# Substitutions in a minibinder against a 1,4-alpha-glucan branching enzyme

The target was 1,4-alpha-glucan branching enzyme from an unclassified Mesorhizobium, possibly a single domain of it.

Target sequence: MSEAMTTSNHEVIRAWIEAREGRPAVVAAPGKAATLRVDFGASDEDLTPVEWEDFFKVLDDNNLAFVHQDMTPEGSISHFNKFVPRE

Starting binder: EELSPEELLKRFEKGGSPFELSDNLSAQPMKIKGKYYLNVFVEDEKGAYRETRIELPKRVVAVEYEENGIIYVLTKDGDEKEIYRYKIPLQ

This is the structural model for those sequences.
């Protein structure tokens, strides 16, 4: 299915990210809650690796959901993702 | 109408997340087998995302959007910075 999907299920999120060789990370802002990111190997010095437990705690504490696309409309593996407030 | 290098640098300094460029355009830096990329996503009317992958010689640290699919990509290698301009197909 090429359409983006939304979930807060930890196992689905972890599986999607790991299948694409992604890693859980955060960008910390001074005086603000950490921002969730998926790291696809860019090795950005602004990204802080975190354990899955900490990643999902931030997701839940901030009432976030994960938007992800499994396949592009052209049929290749997609890397599209973002975090949105839960409805 | 190209922005001057000075105006671009100011925009890069003011930019938030490098991932959100416009309502239907976003990007993700990636590194695959030692090569740097910027993966650009274009949302269609059904909510699916087309992906255009751009290979860069160095790590992408910022992206700015102008209009009509024109983006500017800032790369960094130590103190060396380079700005690249691309036109992304929106259709």
């Amino acid at each position: 299915m090429s359409e983006a999907m939304t979930t807060s299920n930890h196992e689905v999120i972890r599986a999607w990210i790991e299948a694409r060789e992604g890693r859980p990370a955060v960008v910390a802002a001074p005086g603000k809650a950490a921002t969730l990111r998926v790291d696809f190997g860019a090795s950005d010095e602004d990204l802080t690796p975190v354990e899955w437990e900490d990643f999902f705690k931030v997701l839940d504490d901030n009432n976030l959901a994960f938007v992800h696309q499994d396949m592009t409309p052209e049929g290749s593996i997609s890397h599209f993702n973002k975090f949105v407030p839960r409805e | 109408e190209e922005l001057s290098p000075e105006e671009l640098l100011k925009r890069f300094e003011k930019g938030g997340s490098p991932f959100e460029l416009s309502d239907n355009l976003s990007a993700q830096p990636m590194k695959i087998k030692g090569k740097y990329y910027l993966n650009v996503f274009v949302e269609d009317e059904k909510g699916a995302y087309r992906e255009t992958r751009i290979e860069l010689p160095k790590r992408v640290v910022a992206v700015e959007y102008e209009e009509n699919g024109i983006i500017y990509v800032l790369t960094k290698d130590g103190d060396e910075k380079e700005i690249y301009r691309y036109k992304i197909p929106l259709q």

All structures and outcomes below were predicted by computation, and none was measured.

## K46H, R50L

The complex with the binder bearing K46H and R50L was predicted to be far looser than with the starting design, the first incumbent. Binder K46 had made no lasting contact, and R50 only grazed target P73 and E74. The mutant could not be placed reliably, which those sparse contacts did not explain.

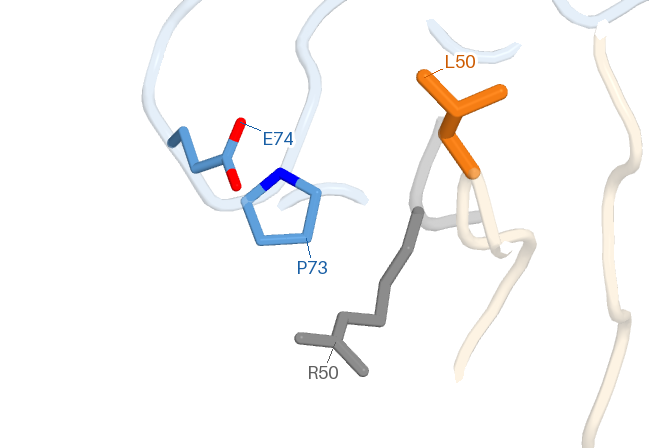
Binder R50L near target P73 and E74, with the old side chain gray, the new one orange and target residues blue. Each close-up shows one of several predicted models, with close polar atoms joined by dashes; some don't hold up in repeat predictions, and the text doesn't count them.

## G16Y, P18Q

The G16Y, P18Q mutant was predicted to bind far more avidly and became the incumbent. Neither position had engaged the target before. Now the binder's loop residue Y16 lay against target V27, A29, K32 and D46, and its backbone hydrogen-bonded to target R37, against which binder Q18 also rested.

Nearby, binder K14 gained a salt bridge to target D46, and binder G15 a backbone hydrogen bond to target R37. The aromatic ring plausibly anchored the loop, although removing proline may also have helped.

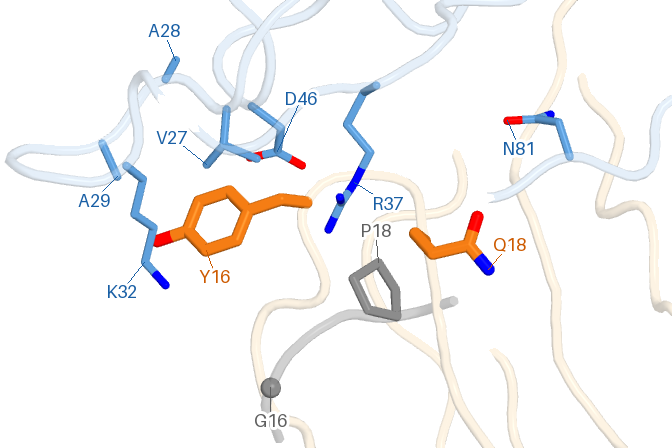
G16Y and P18Q near target V27, A29, K32, R37 and D46, with the old binder laid onto the new pose.

## K14N, Q28H, Y49L, R50M

Predicted binding with K14N, Q28H, Y49L and R50M worsened sharply, and the mutant's placement was uncertain. The substitutions removed the charge paired with target D46, the amide bonded to target V38 and N81, the ring against target Q69 and F80, and the arginine against target P73 and E74. Any could have mattered.

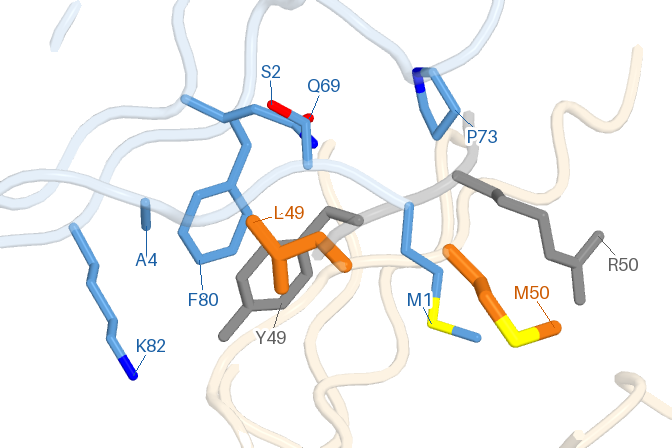
Y49L and R50M near target A4, Q69, P73 and F80.

## P29V, I32Y, V61I, E64L

For P29V, I32Y, V61I and E64L, the prediction was better binding, and all were carried forward. Binder V29 met target A42 as the proline had, binder Y32 only brushed target E21, and binder positions 61 and 64 still lacked stable target contacts.

The benefit may have been indirect, perhaps because valine suits a strand better than proline. Binder S17 gained a backbone hydrogen bond to target D44, and binder Q28 engaged target H79, while binder E51 lost contact with target S78 and F80.

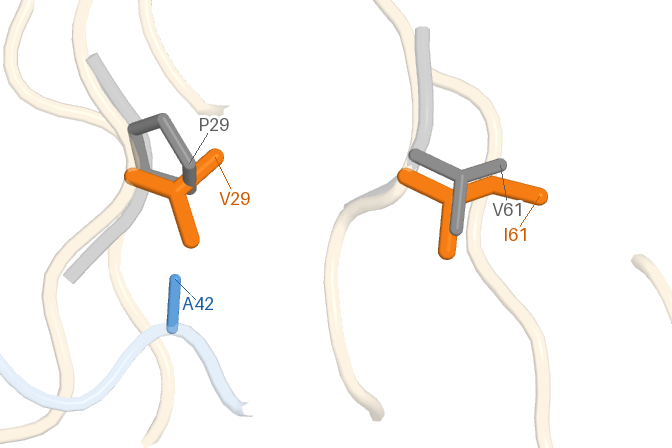
P29V and V61I, shown with target A42.

## Q28N, M30A

The complex bearing Q28N and M30A was predicted to be much looser than the incumbent's. In binder strand 2, N28 kept the hydrogen bond to the target H79 backbone but no longer lay against target F40 or H79. Binder A30 still touched both, presumably covering less of their rings. Binder G15 and Y16 also lost their bonds to target R37.

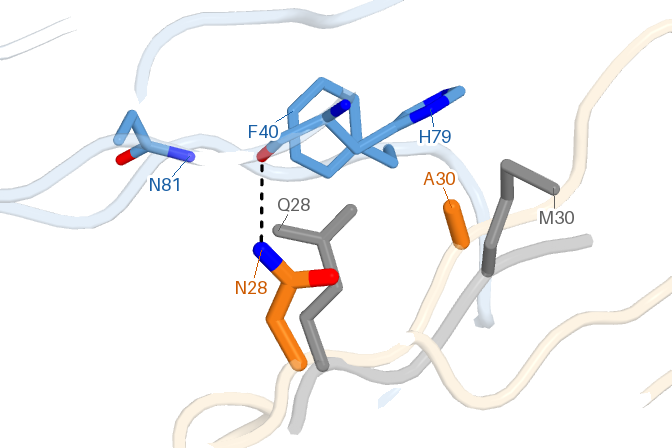
Q28N and M30A near target F40, H79 and N81.

## S17Y, A48T

The S17Y, A48T mutant was expected to bind far less avidly than the incumbent. Binder Y17 still hydrogen-bonded to target D44 and added contacts with target A42 and L47, while binder T48 sat closer to target S2 and P73. However, the bond from binder G15 to target R37 disappeared, as did that from binder R59 to target S43, suggesting that the added bulk disturbed the fit.

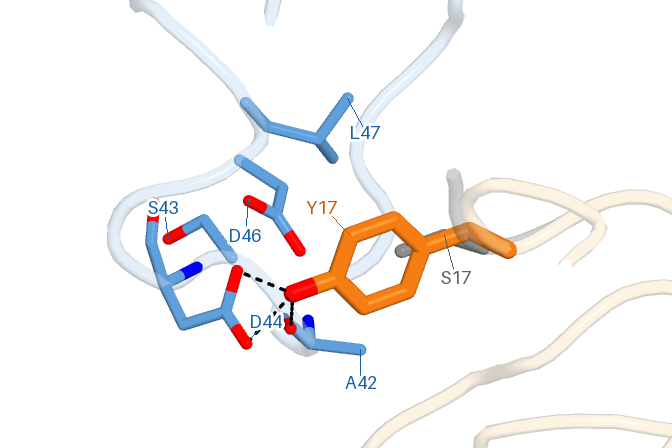
S17Y near target A42, D44 and L47.

## Q18Y, Q28R, K46W, R50E

Modelled binding with Q18Y, Q28R, K46W and R50E deteriorated greatly, with no dependable pose. Binder Q18 had rested against target R37, and binder Q28 against target F40 and H79, whereas K46 and R50 were peripheral. Larger residues at 18 and 28 may have crowded the interface.

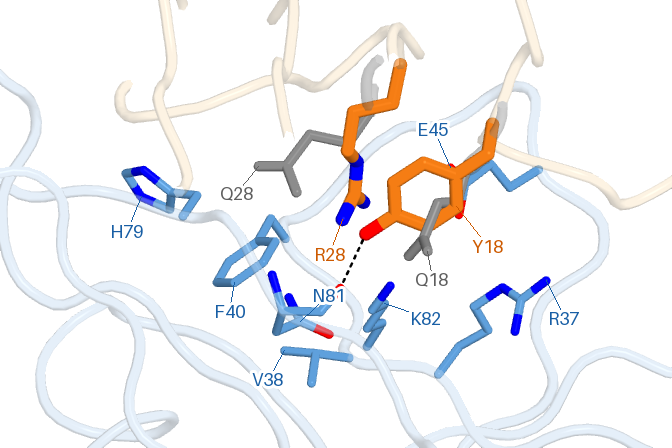
Q28R and Q18Y near target R37, F40 and H79.

## S26A, F41A, E51R, R53P

For S26A, F41A, E51R and R53P, the prediction was far worse binding and an uncertain placement. Binder S26 had only skimmed target F80, but binder F41 had covered target H79 and F80, and binder E51 and R53 had hydrogen-bonded to that histidine. The mutant probably lost its hold on this patch, and proline may have distorted strand 4.

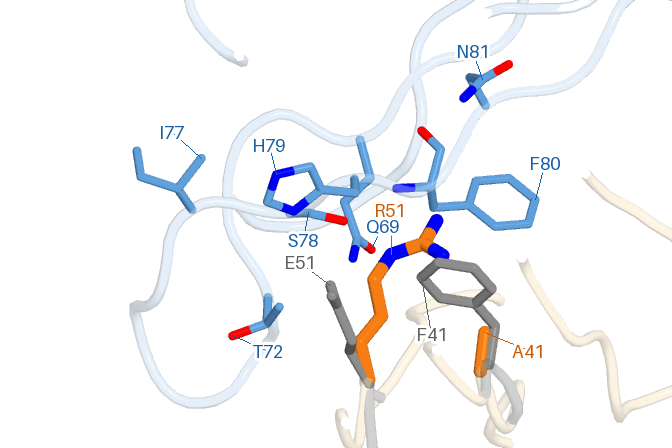
E51R and F41A near target H79 and F80, with the mutant laid onto the earlier design's pose.

## Q18W, V29Y, Y49I, E51Q

The complex bearing Q18W, V29Y, Y49I and E51Q was predicted to be looser than the incumbent's. The new residues largely preserved the old contacts: W18 with target R37, Y29 with target A42, I49 with target Q69 and F80, and Q51 with target H79. Despite some additions, losses elsewhere may have prevailed, including the bonds from binder G15 to target R37 and binder Q28 to target H79.

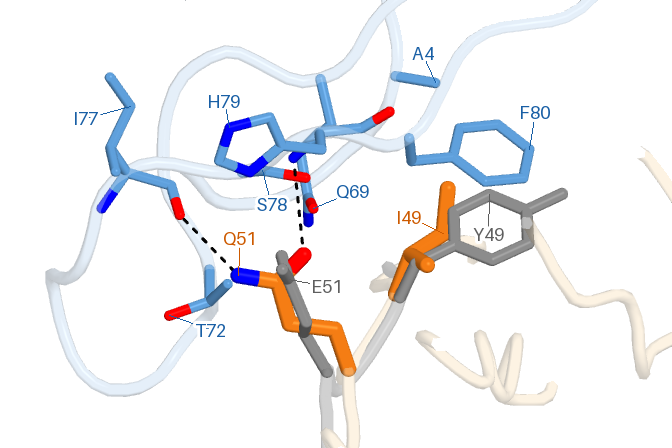
Y49I and E51Q near target A4, Q69, H79 and F80.

## Y16N, V29Y, A48L, Y49E

The Y16N, V29Y, A48L, Y49E mutant was predicted to bind much less avidly than the incumbent, and the binder moved on the target. Binder N16 retained only a faint contact with target D46, while Y29 stayed against target A42. Binder E49 left target Q69 and F80, which binder L48 met instead. Replacing both tyrosines with smaller polar residues probably weakened separate anchors.

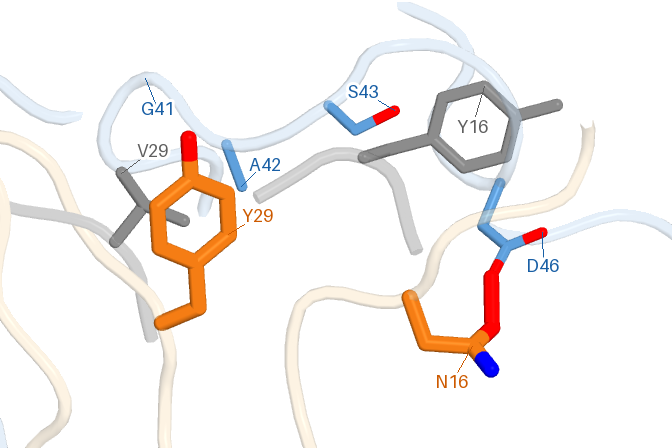
Y16N and V29Y near target A42 and D46, with the old binder laid onto the new pose.

## Y16E, F41M

Predicted binding with Y16E and F41M fell steeply. Binder E16 lost the tyrosine's contacts and merely grazed target D44, perhaps repelled by this acidic loop. Binder K14, G15 and Q18 disengaged too. In binder strand 3, M41 reached target F80 but no longer H79.

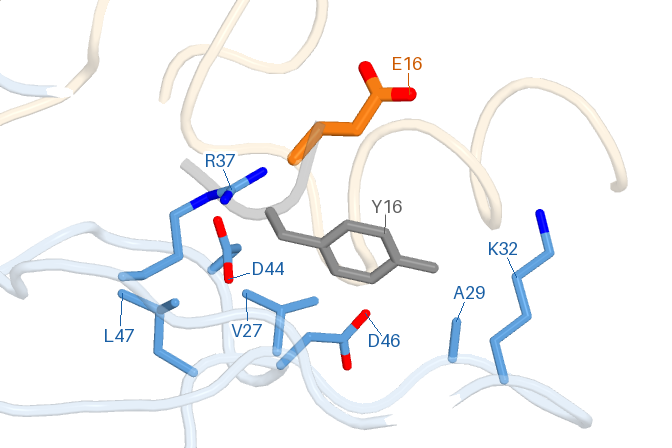
Y16E near target V27, A29, K32, R37, D44 and D46.

## G15L, Y16G

For G15L and Y16G, much worse binding was expected. Both binder positions lost their backbone bonds to target R37, and the salt bridge from binder K14 to target D46 broke. This supported an anchoring role for the ring, although leucine may also have hindered a backbone shape that glycine allowed at 15.

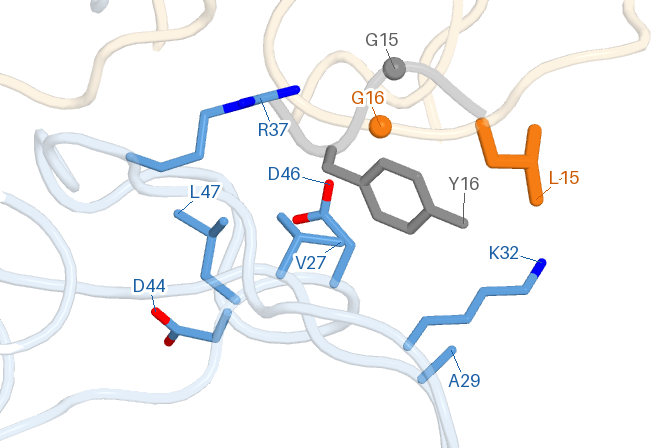
Y16G and G15L near target V27, A29, K32, R37 and D46.

## Y16F, K46E

The complex bearing Y16F and K46E was predicted to be looser than the incumbent's. Binder F16 kept target V27, D46 and the backbone bond to R37, but lost target A29 and K32. Tyrosine's hydroxyl may have extended its reach, though K46E, which ended a faint contact with target E3, could have contributed by bringing like charges together.

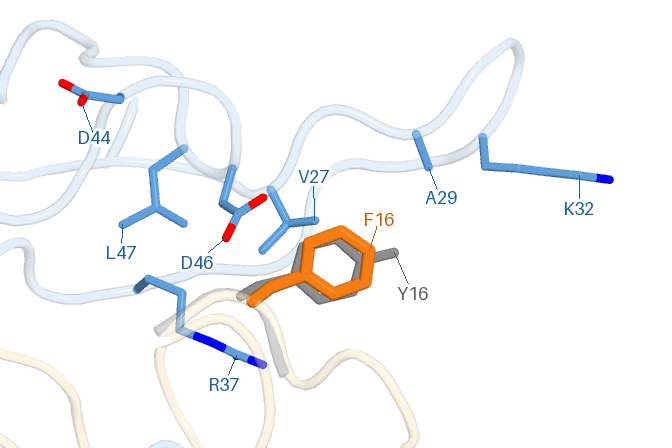
Y16F near target V27, A29, K32, R37 and D46.

## Q28V, M30W, F41M, R59S

The Q28V, M30W, F41M, R59S mutant was predicted to bind far less avidly than the incumbent, and its position was unresolved. Binder Q28, M30 and F41 had together covered target F40, H79 and F80, so that surface was probably reshaped. Serine also could not replace the salt bridge from binder R59 to target E45.

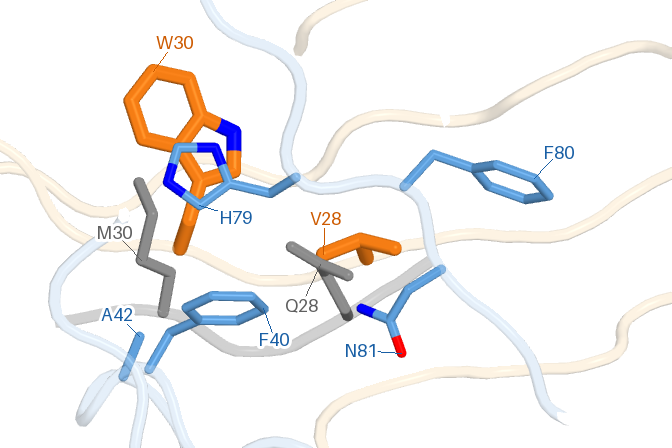
Q28V and M30W near target F40, H79 and F80.

## Y16Q, Q28M, A48V, E51Y

Computed binding with Y16Q, Q28M, A48V and E51Y worsened greatly. Binder Q16 gave up the ring's contacts, and V48 remained marginal. Binder M28 kept target F40 and binder Y51 met target T72, but neither hydrogen-bonded to the target H79 backbone as its predecessor had. Both the loop anchor and these polar contacts may have counted.

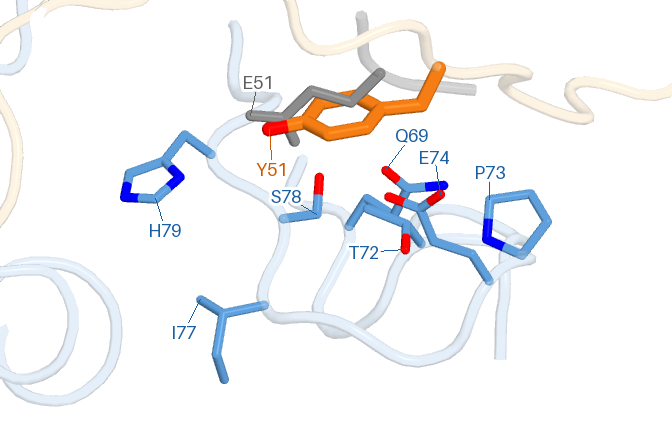
E51Y near target T72, S78 and H79.

## M30L, F41W

For M30L and F41W, the prediction was worse binding than the incumbent's. Binder L30 retained target F40 and H79, while binder W41 added target T72 and S78 to H79 and F80. The larger ring may have displaced its neighbors, since binder E51 lost its bond to target H79 and binder Q28 left target F40.

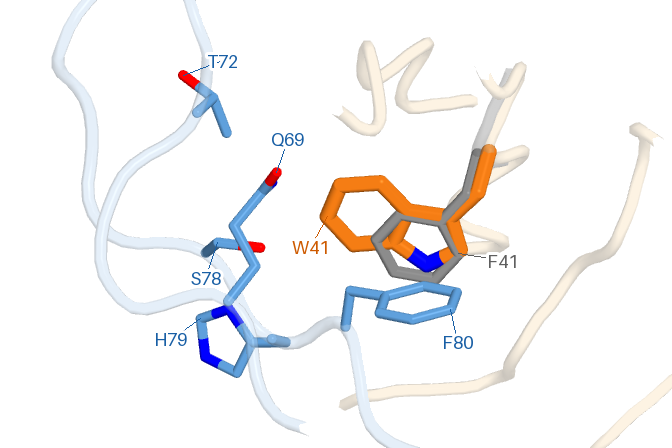
F41W near target T72, S78, H79 and F80.

## Final design and target preferences

The best design carried G16Y, P18Q, P29V, I32Y, V61I and E64L, and was predicted to bind far better than the start, with a confidently modelled interface.

Final binder: EELSPEELLKRFEKGYSQFELSDNLSAQVMKYKGKYYLNVFVEDEKGAYRETRIELPKRVIAVLYEENGIIYVLTKDGDEKEIYRYKIPLQ

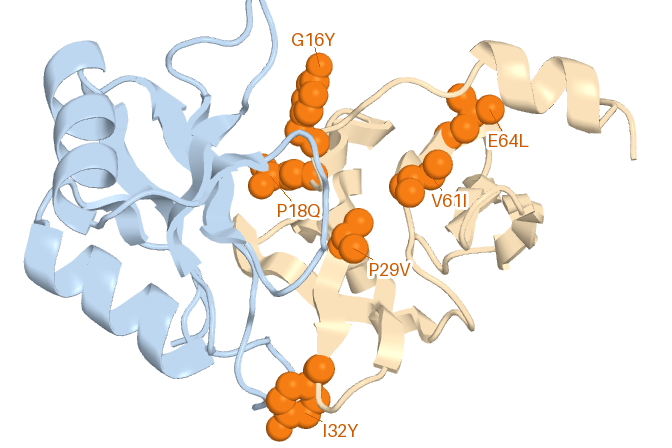
The final complex, with the target pale blue, the binder pale orange and side chains that differ from the start as orange spheres.

The predictions favored tyrosine at binder position 16, against target V27, A29, K32 and D46. Around it they favored a positive K14 facing target D46, a small G15 and S17, and Q18 beside target R37.

At target F40, H79 and F80, they favored a closely fitted binder surface: an amide of glutamine's length at 28, methionine at 30, aromatic F41 and Y49, and hydrogen-bonding E51 and R53. Binder K31 bonded backbone to backbone with target F40, and binder R59 complemented the acidic target E45.

These preferences were inferred from substitutions made in combination. On that evidence, the predictions argued against nonaromatic residues at binder position 16, shortening 28 and 30, and adding bulk at 17 or 41, where new contacts came with the loss of existing hydrogen bonds.